Designing a minibinder for a GNAT family acetyltransferase

The starting design is a 69-residue minibinder that rests its second and third helices against a GNAT family acetyltransferase from Bacillota.

Target sequence: MVTLRKMNKSDVPILYNMAMRSFEPDYDKYGVYPPLLKTKTKSFLPPLMFGKVILADDKIIGGAFVVGIGKKGEIGAIFIDPIHQKKGYGQQIMLEIEKQYPKVRKWKLETPGDSFGLHRFYESLGYIKTGEMKDQKSGIVGFIYEKNL

Starting design: METPREKALRLLAETRAEAEALPDPDIGEIFLKFVSILEDIARDPENDDADQEEAIRVIQPYQGDVRAQ

Predicted starting complex, target first:
């Protein structure tokens, strides 16, 4: 059973290492880690107040950064330790996020424009591509996905 | 009298300027991403005063985090 709880400072070392492993393919492809990782201090750049610890059967499997206020929410990042991937947790995590923010009527997220597996995954959960953005510094194109509830 | 929406947007404008002034542009960029998320929430016409008060309770400590950088 997947659950989410608030991320605390004491969770950061374990979750940082999971995130590093989870984004290793992105590093291999783009030569950079995602901006959420502060590699010099082995920490996260997003404020921890938005951080969630993801547990499966009481074991930490990953983390997320989620903002949900009123009728809108945005998922800033989700990562799962590679040893726990491909076990169906992704769908369970996304549904659990929706459950924990029951007032939210619209969810938004961004994903790399060339991450075709992630596009299919979000589309299978009811997300629809609504836009694109280009990072001015890296030139990397991101797709904007939204889900109306 | 300032509405909760007007207060939320005022606090976000302050926080945006402070994040833009941070010396490390990578840190500033991620804070500005979350400012943009909170601005979208504050600008949503379907959010009522209670939703905006909830947003203010998030924005105020967030502004504190930016100032602590």
């Amino acid at each position: 059973m997947v659950t989410l709880r608030k991320m605390n400072k004491s969770d950061v070392p374990i979750l940082y290492n999971m995130a590093m492993r989870s984004f290793e393919p992105d590093y291999d492809k783009y030569g950079v880690y995602p901006p959420l990782l502060k590699t010099k201090t082995k920490s996260f750049l997003p404020p921890l107040m938005f951080g969630k610890v993801i547990l499966a059967d009481d074991k930490i499997i990953g983390g997320a950064f989620v903002v949900g206020i009123g009728k809108k929410g945005e998922i800033g990042a989700i990562f799962i330790d590679p040893i726990h991937q491909k076990k169906g947790y992704g769908q369970q995590i996304m549904l659990e996020i929706e459950k924990q923010y029951p007032k939210v009527r619209k969810w938004k997220l961004e994903t790399p424009g060339d991450s075709f597996g992630l596009h299919r995954f979000y589309e299978s959960l009811g997300y629809i591509k609504t836009g694109e953005m280009k990072d001015q510094k890296s030139g990397i194109v991101g797709f904007i996905y939204e889900k109306n509830l | 009298m300032e509405t909760p929406r007007e207060k939320a947007l005022r606090l976000l404008a302050e926080t945006r300027a402070e994040a833009e002034a941070l010396p490390d542009p990578d840190i500033g960029e991620i804070f500005l991403k979350f400012v943009s998320i909170l601005e979208d929430i504050a600008r949503d016409p379907e959010n009522d005063d209670a939703d905006q008060e909830e947003a203010i309770r998030v924005i105020q400590p967030y502004q504190g985090d930016v100032r602590a950088q």

The binder's Ile30, Phe31, Phe34, Ile37, Ile41, Val58 and Tyr62 cover a hydrophobic surface that includes target Pro46, Pro47, Met49, Phe50, Val67 and Ile69. Alongside it, acidic binder residues pair with target Lys71, Lys72, Lys103 and Lys108. All structures and outcomes here are computer predictions, not measurements.

Each variant is made from the working design, the best so far, and compared with it. Mutations are always in the binder and carry forward only where stated.

1. Q: Ile30, in helix 2, lies against target Leu45 and Pro46. What does Ile30 to Met do to the interaction?

A: Nothing notable; the predicted interaction holds. Methionine touches the same two residues, suggesting that either hydrophobic side chain serves.

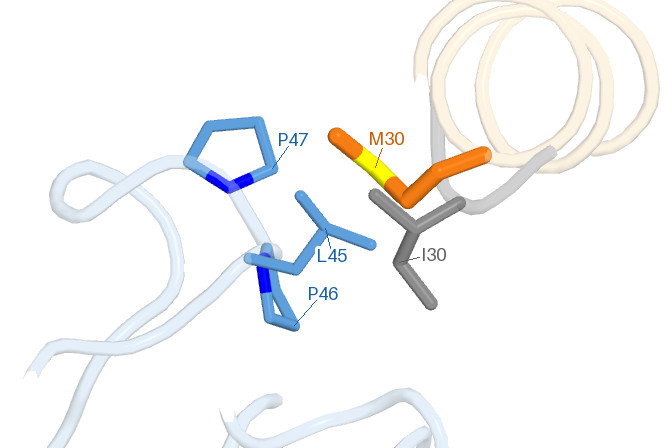
Ile30 to Met, with the old side chain gray, the new one orange, and target Leu45, Pro46 and Pro47 blue. The close-ups each come from a single predicted structure, whose polar contacts are dashed; the description keeps to bonds found in a majority of the models.

2. Q: In helix 2, Asp26 grazes target Leu45 and Lys137, while Phe34 covers target Pro46, Pro47, Phe50 and Val67. Is Asp26 to Leu with Phe34 to Met an improvement?

A: No, it is a predicted step backward. Leu26 finds no lasting partner, and Met34 keeps only target Phe50. Losing the ring's broad coverage is a plausible cause, though the mutations are not tested separately.

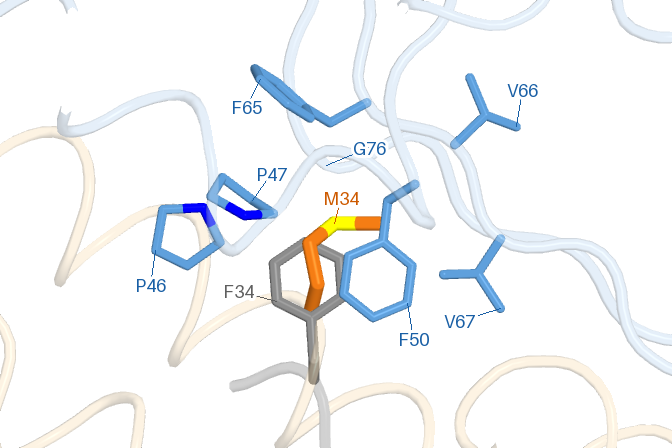
Phe34 to Met beside target Pro46, Pro47, Phe50 and Val67.

3. Q: Tyr62, in helix 3, rests on target Pro47, Met49 and Phe50. Is the Tyr62 to His variant worse at binding?

A: Yes, it is predicted to be far worse. The variant cannot be placed reliably on the target, so its contacts are unknown. The smaller, more polar ring may cover this hydrophobic patch poorly.

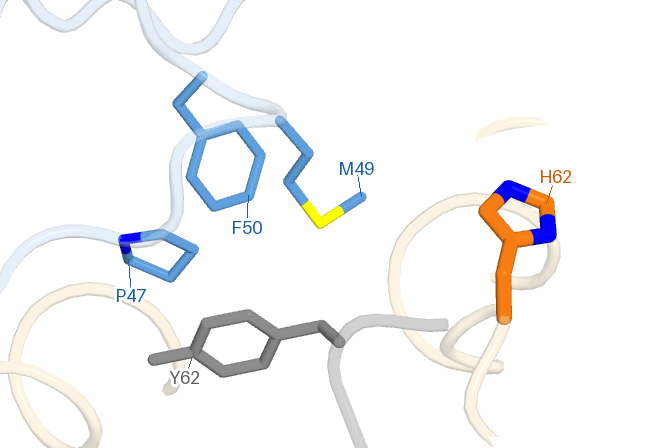
Tyr62 to His, overlaid on the earlier design's pose, with target Pro47, Met49 and Phe50.

4. Q: In helix 2, Glu29 sits near the similarly charged target Asp135, and Phe34 covers target Pro46, Pro47, Phe50 and Val67. How do Glu29 to Tyr and Phe34 to Tyr affect binding strength?

A: Predicted strength increases, and both mutations join the working design. Tyr29 meets target Pro35, while Tyr34 stays on target Pro46, Phe50 and Val67. Trading charge repulsion for packing may help, but neither mutation can be credited alone.

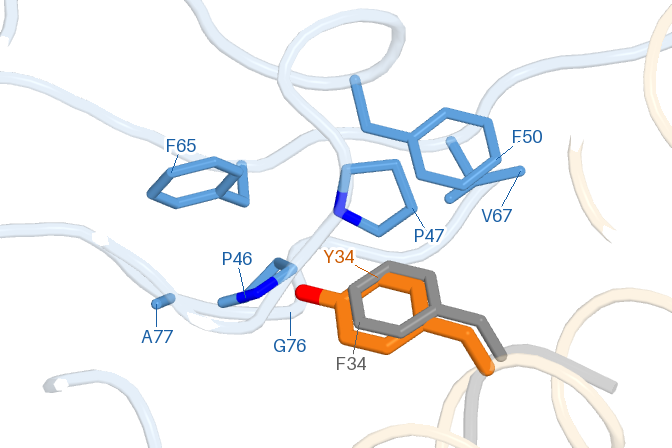
Phe34 to Tyr among target Pro46, Phe50, Val67 and Gly76.

5. Q: Ile30 still touches target Leu45 and Pro46. What does Ile30 to Trp do to the interaction?

A: The modelled interaction stays about the same. Tryptophan adds packing against target Pro35 and Leu36 and a hydrogen bond to the backbone of that proline, while binder Lys33 pairs with target Glu110. The contacts do not explain why these additions bring no gain.

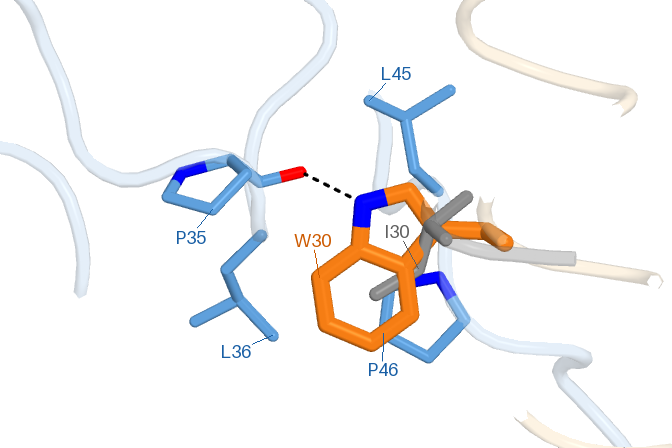
Ile30 to Trp with target Pro35, Leu36, Leu45 and Pro46.

6. Q: Pro61, in helix 3, leans on target Met49. Is Pro61 to Lys an improvement?

A: Yes, a large predicted improvement, and Lys61 is carried forward. Lysine keeps that contact, despite coming near the positive target Lys6. Helix 2 contacts also shift, with Ile27 reaching target Thr39 and Phe31 reaching target Pro46. Proline cannot donate a backbone hydrogen bond, so replacing it may steady helix 3 and seat the binder better.

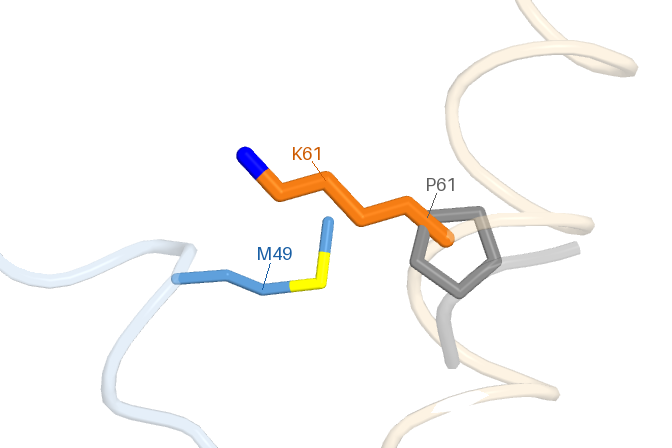
Pro61 to Lys next to target Met49.

7. Q: Tyr29 now touches target Pro35 and hydrogen-bonds to target Asp135, while Glu46, in the loop between the helices, brushes target Lys71. Is Tyr29 to Gln with Glu46 to Asp worse?

A: No, predicted binding is equivalent. Gln29 keeps the proline contact without the hydrogen bond, and Asp46 makes a backbone hydrogen bond with target Lys71. Position 29 seems not to need a ring, unless the loop mutation masks a loss.

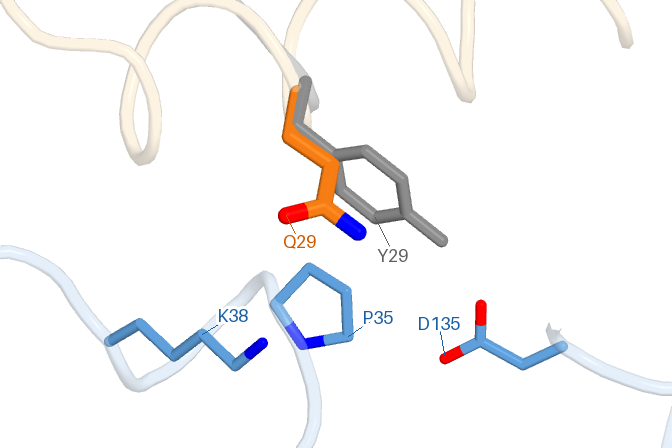
Tyr29 to Gln near target Pro35, Lys38 and Asp135.

8. Q: Tyr34 contacts target Pro47, Phe50, Val67 and Gly76, and Lys61 contacts target Met49. What impact do Tyr34 to Phe and Lys61 to Pro have?

A: Computed binding strength falls sharply. Phe34 trades target Gly76 for Pro46, and Pro61 hardly reaches target Met49. Given variant 6, the returning proline is the likelier cause.

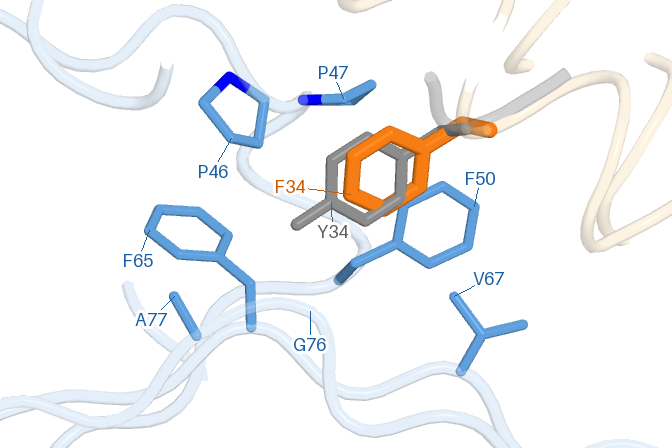
Tyr34 to Phe among target Pro46, Pro47, Phe50, Val67 and Gly76.

9. Q: Glu54, in helix 3, lies against target Ile69. What does Glu54 to Tyr do to the interaction?

A: It loosens the predicted interaction. Tyrosine keeps that contact, but salt bridges from binder Asp40 and Asp48 to target Lys108 and Lys71 disappear. Tyrosine may subtly shift how the binder meets these lysines.

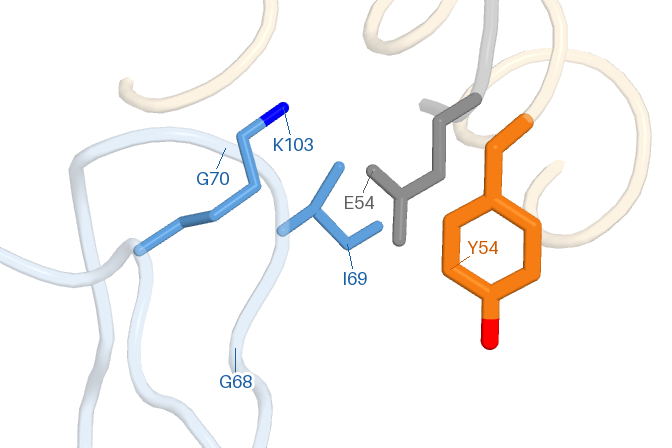
Glu54 to Tyr beside target Ile69, Gly70 and Lys103.

10. Q: Asp51, in helix 3, touches target Gly70 and forms salt bridges with target Lys71 and Lys103; Glu54 touches target Ile69. Is Asp51 to Leu with Glu54 to Phe an improvement?

A: No, predicted binding takes a large step backward. Leu51 sits against target Ile69 and Gly70, and Phe54 against the same isoleucine. Both bridges are gone, and a bulky nonpolar side chain may fit poorly at this lysine-flanked loop.

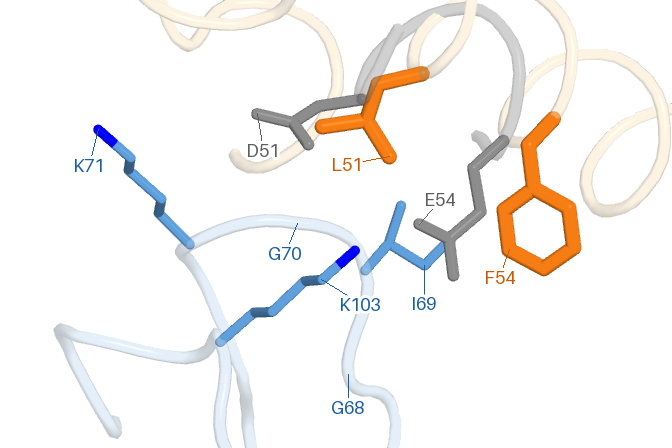
Asp51 to Leu and Glu54 to Phe with target Ile69, Gly70, Lys71 and Lys103.

11. Q: With Asp51 again at target Gly70, Lys71 and Lys103, and Glu54 on target Ile69, is Asp51 to Thr with Glu54 to Phe worse?

A: No, it is predicted to be on par. Thr51 only skims target Ile69 and Gly70, Phe54 stays on the isoleucine, and binder Glu46 picks up a salt bridge to target Lys71. Only position 51 differs from variant 10, so threonine suits it much better than leucine here. Aspartate's bridges appear dispensable in this setting, perhaps because threonine is small and Glu46 compensates.

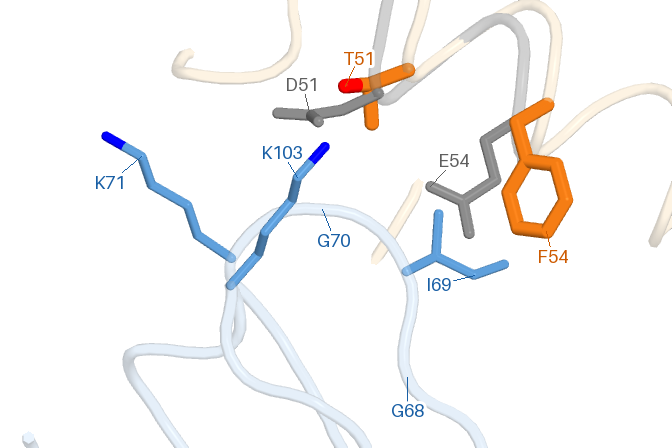
Asp51 to Thr and Glu54 to Phe with target Ile69, Gly70, Lys71 and Lys103.

12. Q: Glu46 brushes target Lys71, and Asp51 bridges target Lys71 and Lys103. How do Glu46 to Asp and Asp51 to Gln affect binding strength?

A: Predicted strength drops steeply. Asp46 makes a backbone hydrogen bond with target Lys71, while Gln51 touches target Gly70 but forms neither bridge. Asp46 is tolerated in variant 7, so suspicion falls on the longer, uncharged glutamine.

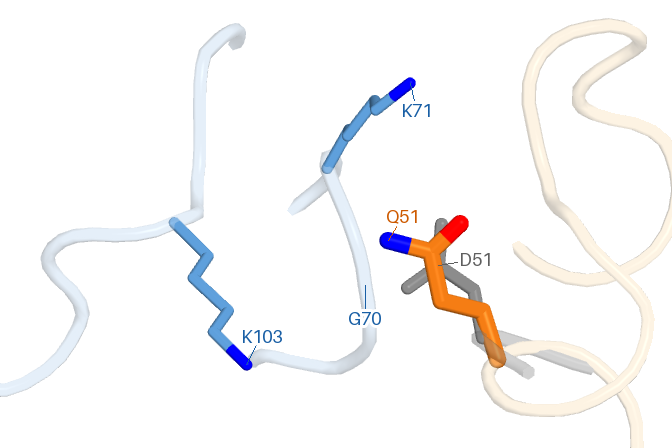
Asp51 to Gln near target Gly70, Lys71 and Lys103.

13. Q: Tyr34 covers target Pro47, Phe50, Val67 and Gly76, and the loop's Asp44 touches target Lys72. What do Tyr34 to Trp and Asp44 to Ala do to the interaction?

A: They loosen the modelled interaction. Trp34 gains target Pro46 and Phe65 but leaves Pro47, and Ala44 stays on the lysine. Binder Ile37 loses target Val67, so the larger ring may disturb its neighbours, though removing an acid could also matter.

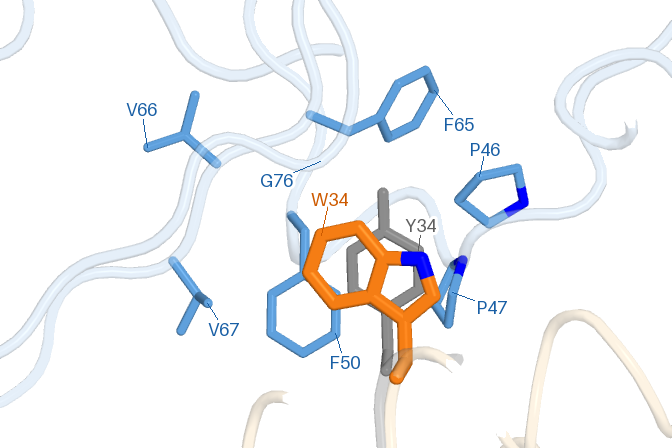
Tyr34 to Trp among target Pro46, Phe50, Phe65, Val67 and Gly76.

14. Q: Ile27, in helix 2, rests on target Thr39, and Asp51 pairs with target Lys71 and Lys103. Is Ile27 to Val with Asp51 to Gln an improvement?

A: No, binding is expected to be far weaker. Val27 only grazes target Lys38 and Leu45, and Gln51 touches target Gly70 and Lys71 without salt bridges. A second large loss involving Gln51 points toward that residue, although it is not tested alone.

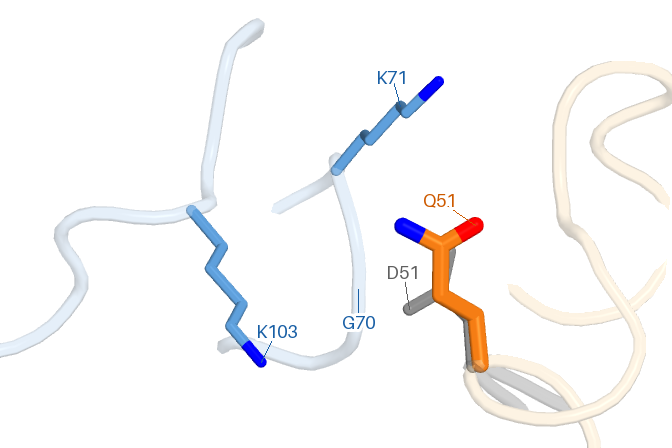
Asp51 to Gln beside target Gly70, Lys71 and Lys103.

15. Q: Ser36, in helix 2, has no consistent target contact, while Tyr62 lies on target Met49 and Phe50. Is Ser36 to Pro with Tyr62 to Phe worse?

A: Yes, predicted binding is worse. Pro36 also lacks a partner, and Phe62 exchanges both contacts for target Pro47. A proline within the helix, the altered ring contacts, or both could be responsible.

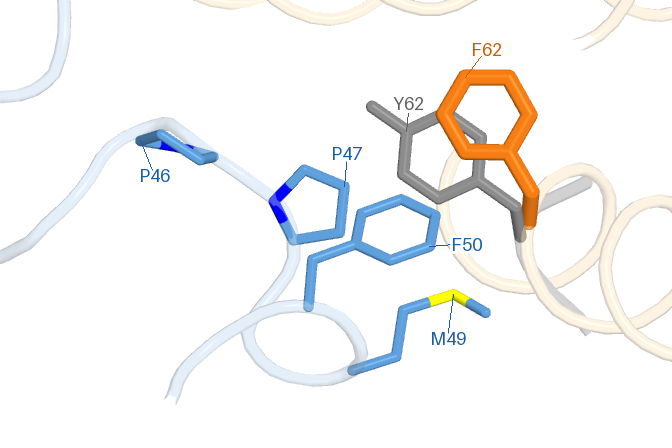
Tyr62 to Phe with target Pro47, Met49 and Phe50.

16. Q: The loop's Asn47 hydrogen-bonds to the backbone of target Lys71, and Asp65, in helix 3, skims target Met49. What impact do Asn47 to Gln and Asp65 to Asn have?

A: Predicted binding strength increases, and both mutations are kept. Gln47 bonds to the backbones of both target Ile69 and Lys71, while Asn65 remains marginal. Glutamine's longer reach is a plausible explanation, but the charge removed at position 65 may contribute.

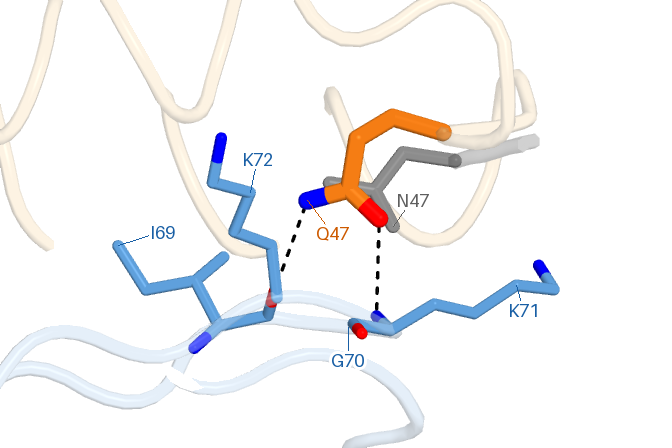
Asn47 to Gln alongside target Ile69, Gly70, Lys71 and Lys72.

The best design overall is variant 16, which carries Tyr29, Tyr34, Gln47, Lys61 and Asn65. It is predicted to bind far better than the start, with a confidently modelled interface.

Final design: METPREKALRLLAETRAEAEALPDPDIGYIFLKYVSILEDIARDPEQDDADQEEAIRVIQKYQGNVRAQ

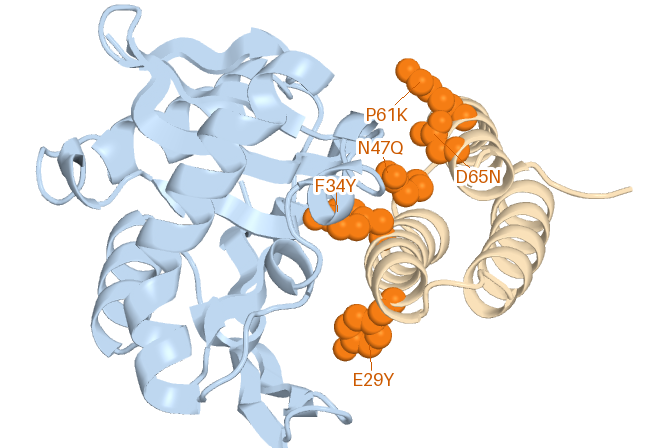
The final complex, with the target pale blue, the binder pale orange, and side chains that differ from the start as orange spheres.

For this target, the predictions favor a hydrophobic face built from binder Ile30, Phe31, Tyr34, Ile37, Ile41, Val58 and Tyr62. Tyrosine suits positions 34 and 62, both against target Phe50, while extra bulk at 30 brings no gain. Neutral Tyr or Gln serves at 29, near target Asp135. The clearest single gain comes from replacing the helical Pro61 with lysine.

At the polar edge, the predictions favor keeping acids near the target's lysines, a compact residue at 51 (Asp, or Thr as tested with Phe54), and probably Gln47 to reach the target's backbone. They argue against Pro61, His62 and Tyr54 and, on the evidence of paired mutations, against Leu or Gln at 51, Met or Trp at 34, and Pro36 combined with Phe62. Extra contacts alone do not ensure stronger predicted binding.